Side-chain swaps in a minibinder against ureidoglycolate hydrolase

The target is ureidoglycolate hydrolase from Eubacteriales, possibly a single domain of it.

Target sequence: MENRHMKKIKVQVLDPKSFEPFGVVISTDNFEPDRVPGAFDWYGELADFNDIDHATFNLMTVYPREVKIEKFECHVKTREAVIPLGGKGVIIPLSPPGEVTEDSIAAFYVPGNKAVVFHPGTWHYVPFTFEDSANFITAYRRDTSKDDVQYAEPPYPMEIEI

Starting binder sequence: SKELAREKVAEIDEAMKDFEEQVAALSALKPGKDDEELLEISMKKMVLNIKIANLRNLRDKIEREFL

The two are predicted to dock like this:
Amino acid sequence: MENRHMKKIKVQVLDPKSFEPFGVVISTDNFEPDRVPGAFDWYGELADFNDIDHATFNLMTVYPREVKIEKFECHVKTREAVIPLGGKGVIIPLSPPGEVTEDSIAAFYVPGNKAVVFHPGTWHYVPFTFEDSANFITAYRRDTSKDDVQYAEPPYPMEIEI
Amino acid sequence: SKELAREKVAEIDEAMKDFEEQVAALSALKPGKDDEELLEISMKKMVLNIKIANLRNLRDKIEREFL
């Protein structure tokens, strides 16, 4: 019999150390840029996008939906970059490569001025938007949608603490 | 009937307006650069925007099927 003690997932604010099992964070936090005053700050080499023979770029728009974690997908032959367009943050449900368990599942707030690159095999699903929509560039290996999509489910539909 | 459908659409439009006003009030807050404070406000907006989206979908279905 189900009980009222099922785990709820707390949202974590994006942080490179806590995100390490899932991927790499692209952010200016705690980095000294190369500067040309009045022109730009340059933050180089924040994340590698390696071991991808034919990377391709995609656009994704997400819409409001019920905040439950019921499904994951992963790609094992590629990394995946997820880069907000338009400055709108989201919550991304995630689990590290390997077995999906109630203890491995996390949810991260990704601010709209930061991006992430998932490791190969990182479980993820459609971001939850706070707004009426949110837009992203994604990037991964060409043909990933045809030949490199695996699915998993959490042990039960999991709620995110709001 | 068309009359009942129009009444339901009007009820939905009034509810959506109320939620949209609450979203606008939250959007006018200025939390600065504190990611934790911004997240808290954003999560309140998320709940409201889900409600608005559900009402919009219901409204569109009523119009398509009855009006």

All structures and outcomes here are computed predictions, unconfirmed by measurement.

The first variant, M43V, is predicted to be damaging. Met43, in the binder's second helix, rests against the target's Ile162, and valine keeps that contact, while the binder's Met46 trades the target's Thr129 for Phe128. The shorter, branched side chain may fill the space less well. The starting design remains the parent sequence.

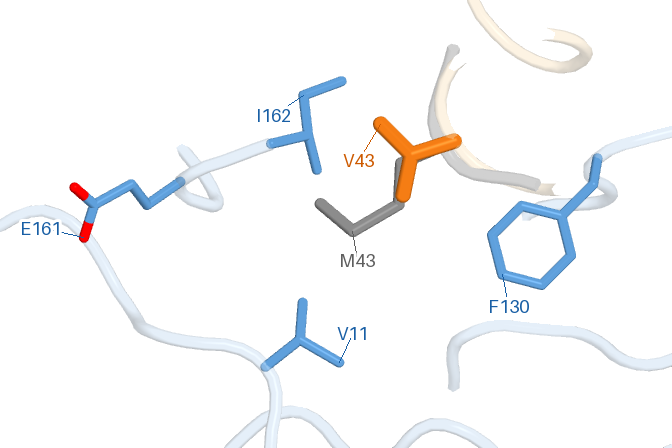
M43V near the target's Val11, Phe130, Glu161 and Ile162, with the old side chain gray, the new one orange and target residues blue. Only one of the repeated predictions is pictured each time, with dashes for its possible hydrogen bonds; only those that persist from model to model count as bonds in the text.

With L39V, predicted affinity falls sharply. The binder's Leu39 nestles among the target's Val11, Tyr109 and Phe130, and with valine the model finds no reliable placement for the binder. Valine is just as nonpolar but a carbon shorter, so reach and shape probably matter here.

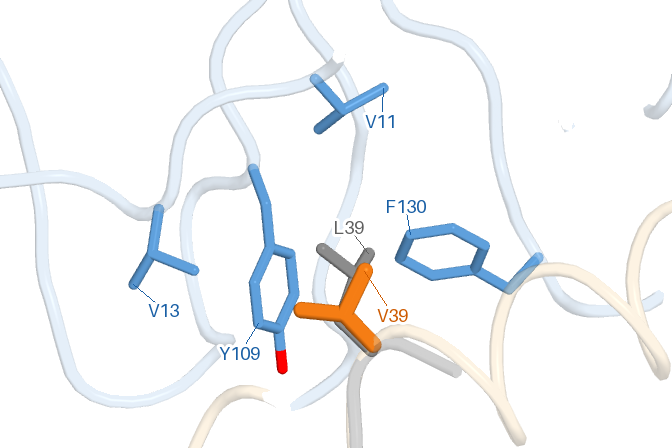
L39V, laid onto the parent sequence's pose, with the target's Val11, Val13, Tyr109 and Phe130.

For D35E + L38E, computed binding goes up. Like the aspartate before it, the binder's Glu35 touches the target's Val13 and forms a salt bridge with Lys114, though it also comes near the like-charged Asp29. Binder position 38 goes from grazing the target's Tyr109 to lying against it and making a hydrogen bond, which leucine's side chain cannot do. The binder's Met43 also gains the target's Ile91. Either swap could be responsible, and both enter the parent sequence.

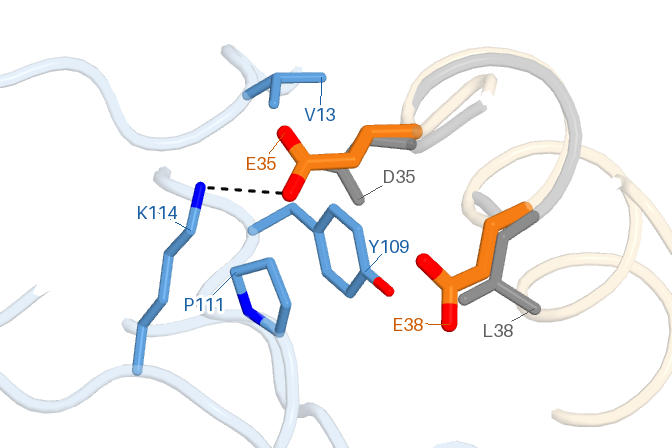
D35E + L38E with the target's Val13, Tyr109, Pro111 and Lys114.

Predicted affinity is lower for M43L + A53M. The binder's Leu43 holds the target's Ile162 but gives up Ile91. Farther along the helix, Met53 adds the target's Arg65 to alanine's contact with Pro64, yet the binder's Ile50 loses Arg65 and its Asn54 loses a hydrogen bond to the target's Glu66. Lost reach at 43 or crowding at 53 could explain the result, and neither swap is kept.

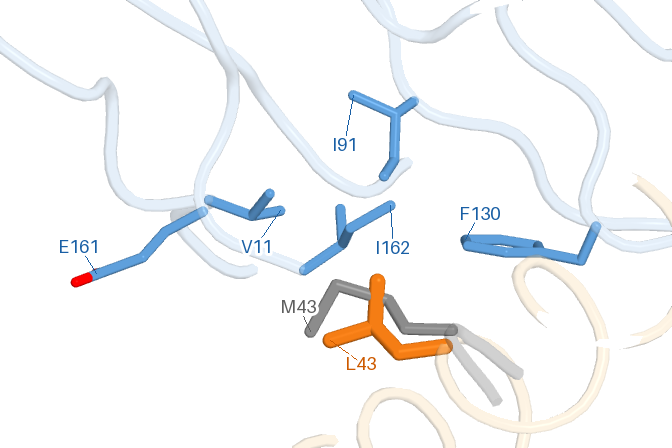
M43L with the target's Val11, Ile91, Phe130, Glu161 and Ile162.

L39V + M46N is predicted to be very damaging, and the complex becomes uncertain. In the parent sequence, Met46 lies against the target's Val67, Ile91, Thr129 and Phe130, a largely nonpolar site that should suit a short amide poorly. However, L39V alone already has this effect, so the cost of asparagine is unknown.

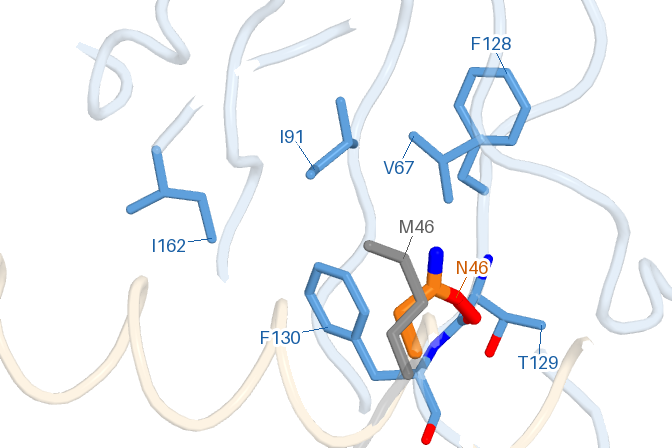
M46N with the target's Val67, Ile91, Phe128, Thr129, Phe130 and Ile162.

Computed binding goes down steeply with E35G, and no dependable arrangement of the two chains emerges. Glycine removes the side chain that meets the target's Val13 and pairs with Lys114, and it may also loosen the binder's helix.

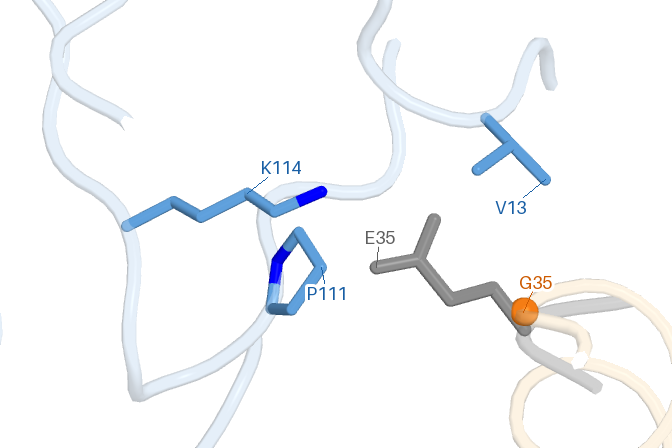
E35G with the target's Val13, Pro111 and Lys114.

Predicted affinity decreases greatly for M43I + A53S, again without a trustworthy complex. Isoleucine puts a branched side chain where the binder's flexible Met43 reaches the target's Ile91 and Ile162, and serine brings a hydroxyl to the nonpolar contact with the target's Pro64. Both are plausible liabilities, but the variant does not separate them.

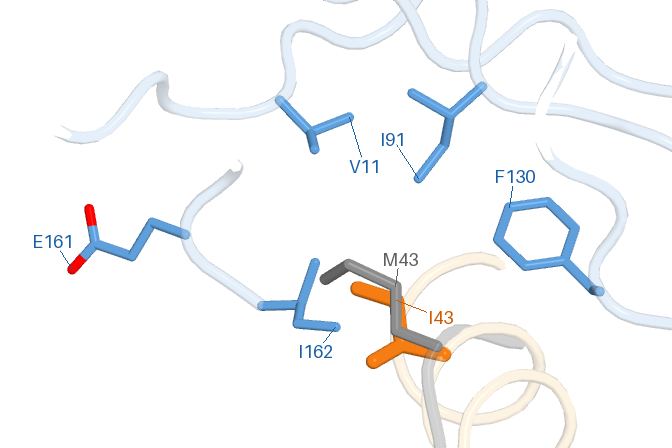
M43I with the target's Val11, Ile91, Phe130, Glu161 and Ile162.

E35D, which restores the original aspartate while keeping the binder's Glu38, lowers predicted affinity. Aspartate still touches the target's Val13, pairs with Lys114 and sits near Asp29, but the binder's Met43 loses the target's Ile91. Glutamate therefore contributes in its own right, perhaps because its extra methylene lets the helix settle better while holding the salt bridge. The parent sequence keeps Glu35.

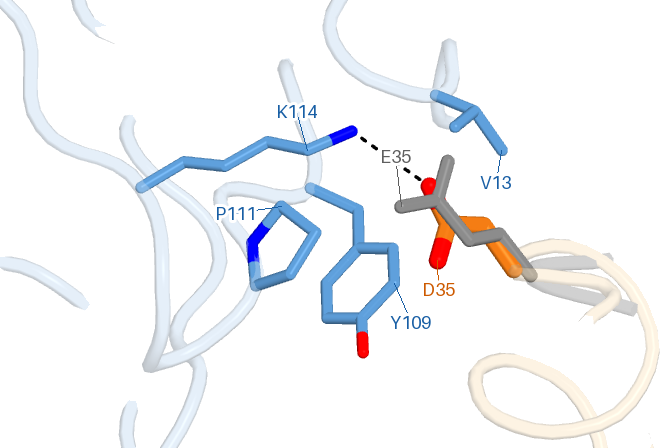
E35D with the target's Val13, Tyr109, Pro111 and Lys114.

With E36M, predicted affinity is much lower, and the model cannot place the binder with any assurance. The binder's Glu36 leans only on the target's Val13, which methionine might be expected to suit, so the contacts do not explain this loss.

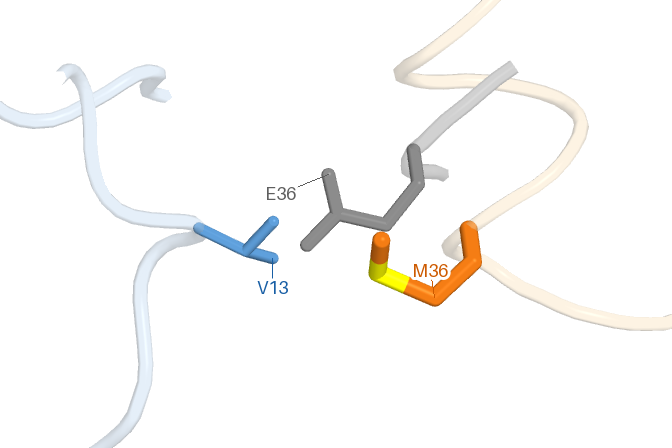
E36M with the target's Val13.

The E35I swap is predicted to be severely damaging and leaves the binding mode unresolved. Isoleucine could in principle cover the target's Val13, but it offers no charge to Lys114.

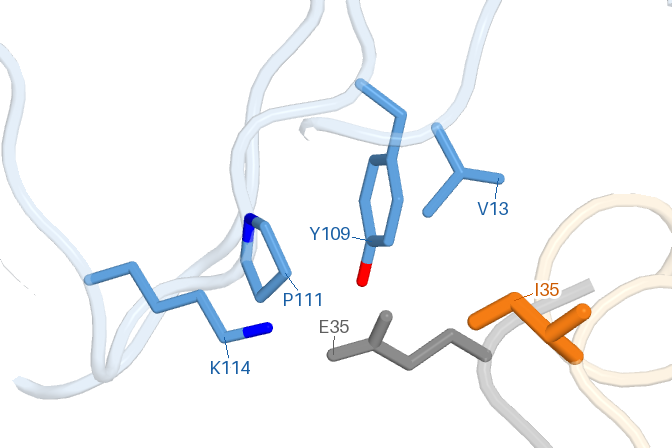
E35I with the target's Val13, Tyr109, Pro111 and Lys114.

For E35M + M43V, computed binding goes down a long way, with no credible docked structure. Methionine has about the reach of glutamate but cannot form its salt bridge with the target's Lys114. Since valine at binder position 43 is unfavorable by itself in the starting design, both swaps may contribute.

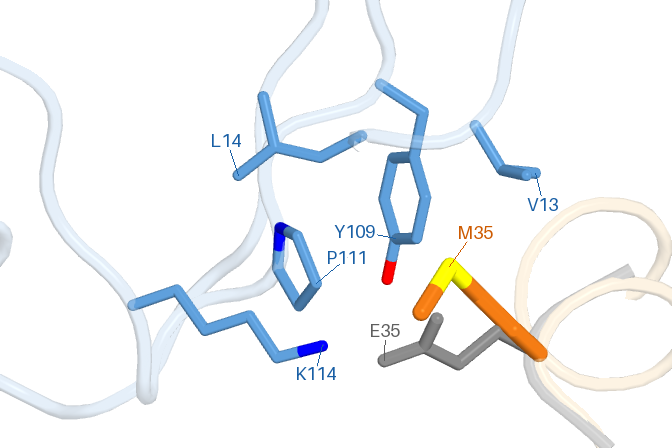
E35M with the target's Val13, Leu14, Tyr109, Pro111 and Lys114.

Predicted affinity also falls heavily with E35L + E36V, and the binder's position is again uncertain. Both binder glutamates beside the target's Val13 become nonpolar. Their shares cannot be told apart, but every variant lacking an acid at 35 fares badly, which suggests that the pairing with the target's Lys114 matters.

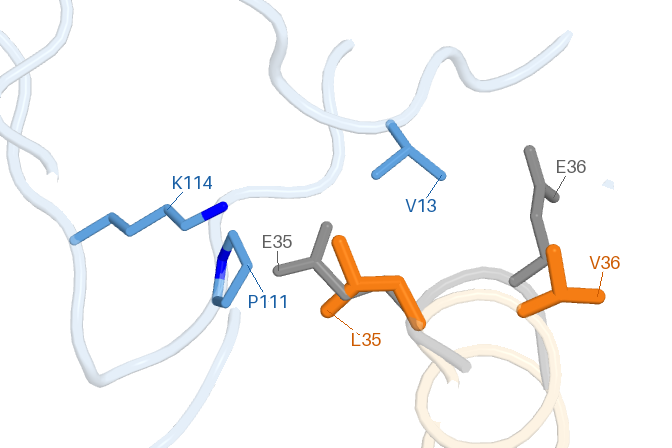
E35L + E36V with the target's Val13, Pro111 and Lys114.

Predicted affinity decreases with S42K + V47H. The binder's Lys42 reaches the target's Tyr109 as well as Phe130, where serine meets only Phe130, but the binder's Glu38 loses its hydrogen bond and packing with Tyr109. His47 gives up valine's contact with the target's Ile162, which the binder's Leu39 now touches. Either loss might outweigh the gains, and the parent sequence stands.

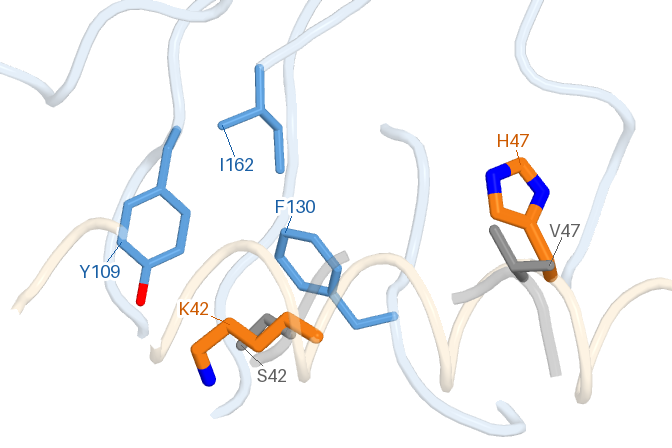
S42K + V47H with the target's Tyr109, Phe130 and Ile162.

S42L is predicted to be advantageous. Replacing a small, polar serine, the binder's Leu42 spans the target's Tyr109 and Phe130. The binder's Glu38 no longer lies against Tyr109 but retains its hydrogen bond. Lysine reaches the same two rings, so the benefit probably comes from covering them with an uncharged side chain that spares this bond. Leu42 is carried forward.

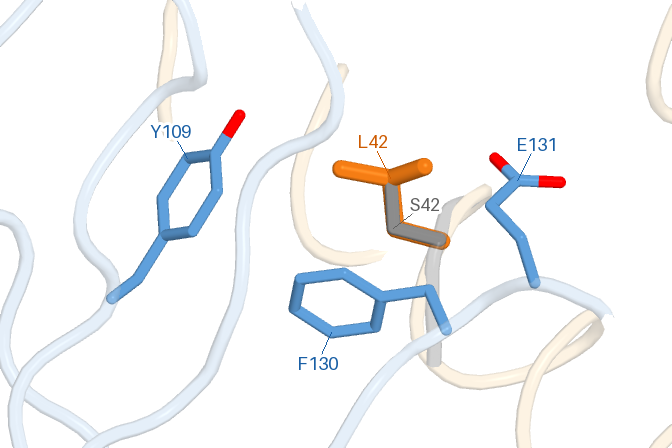
S42L with the target's Tyr109, Phe130 and Glu131.

Predicted affinity rises with K30L. This position, in the binder's first helix, makes no lasting contact with the target as either lysine or leucine. Elsewhere, the binder's Glu35 gains the target's Pro111, and its Ile50 gains the target's Glu66. The effect seems indirect, possibly a small change in how the helices sit, and Leu30 joins the parent sequence.

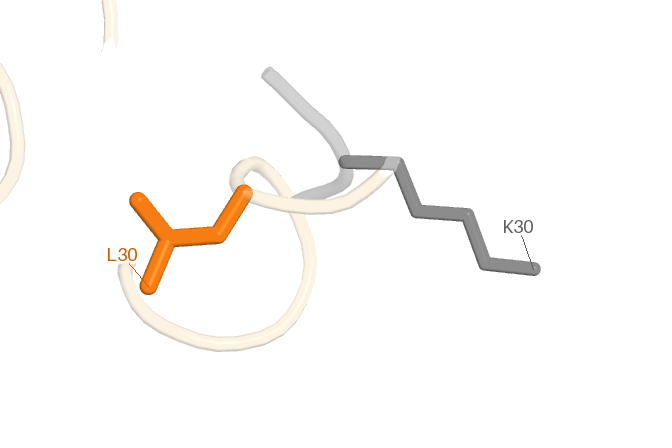
K30L, with no target residue near enough to draw.

L26V is predicted to be tolerated, with computed binding about unchanged. Neither side chain at this position in the binder's first helix engages the target steadily. The binder's Lys45 adds some packing against the target's Glu131, to no evident benefit, and the swap is not kept.

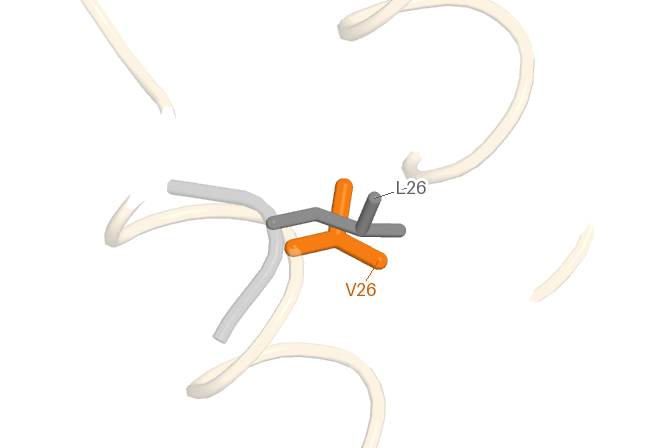
L26V, with no target residue close enough to show.

The best design overall carries D35E + L38E + S42L + K30L. Its predicted affinity is far higher than that of the starting design, and its interface is modelled with confidence.

Final binder sequence: SKELAREKVAEIDEAMKDFEEQVAALSALLPGKDEEEELEILMKKMVLNIKIANLRNLRDKIEREFL

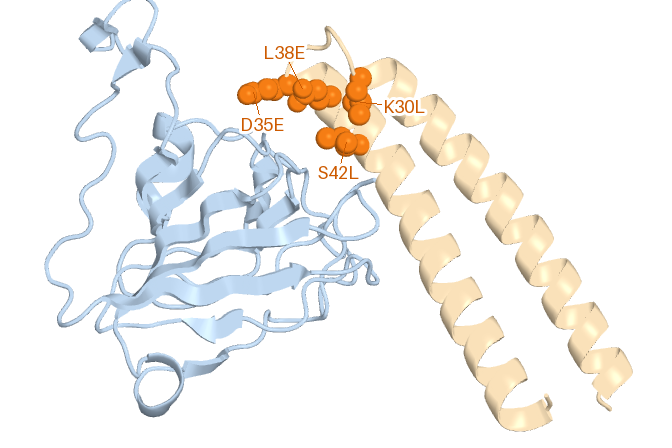
The whole final complex, with the target pale blue, the binder pale orange and side chains that differ from the start as orange spheres.

The predictions favor a helix with a nonpolar middle and polar contacts on either side. In the middle, the binder's Leu39 and Leu42 cover the target's Tyr109 and Phe130, with Leu39 also reaching Val11. Long, flexible Met43 meets the target's Ile91 and Ile162, while Met46, never swapped alone, covers the target's Val67, Ile91, Thr129 and Phe130.

At one end, the predictions favor an acid at binder position 35 for the target's Lys114, preferably glutamate, with Glu36 retained beside the target's Val13 and Glu38 hydrogen bonding to the target's Tyr109. Toward the other end, the binder's Lys45 pairs with the target's Glu131, and its Asn49 and Asn54 hydrogen bond to the target's Phe130 backbone and Glu66, respectively, though none of the three is varied here. The binder's Ile50 and Ala53 lie along the target's loop from Pro64 to Glu66. Away from the interface, leucine is preferred to lysine at binder position 30.

The predictions disfavor removing the charge at binder position 35, methionine at 36, and valine at 39 or 43. Leucine or isoleucine at 43, lysine at 42, asparagine at 46, histidine at 47 and methionine or serine at 53 appear only in unfavorable pairs, so they call for caution without being individually ruled out.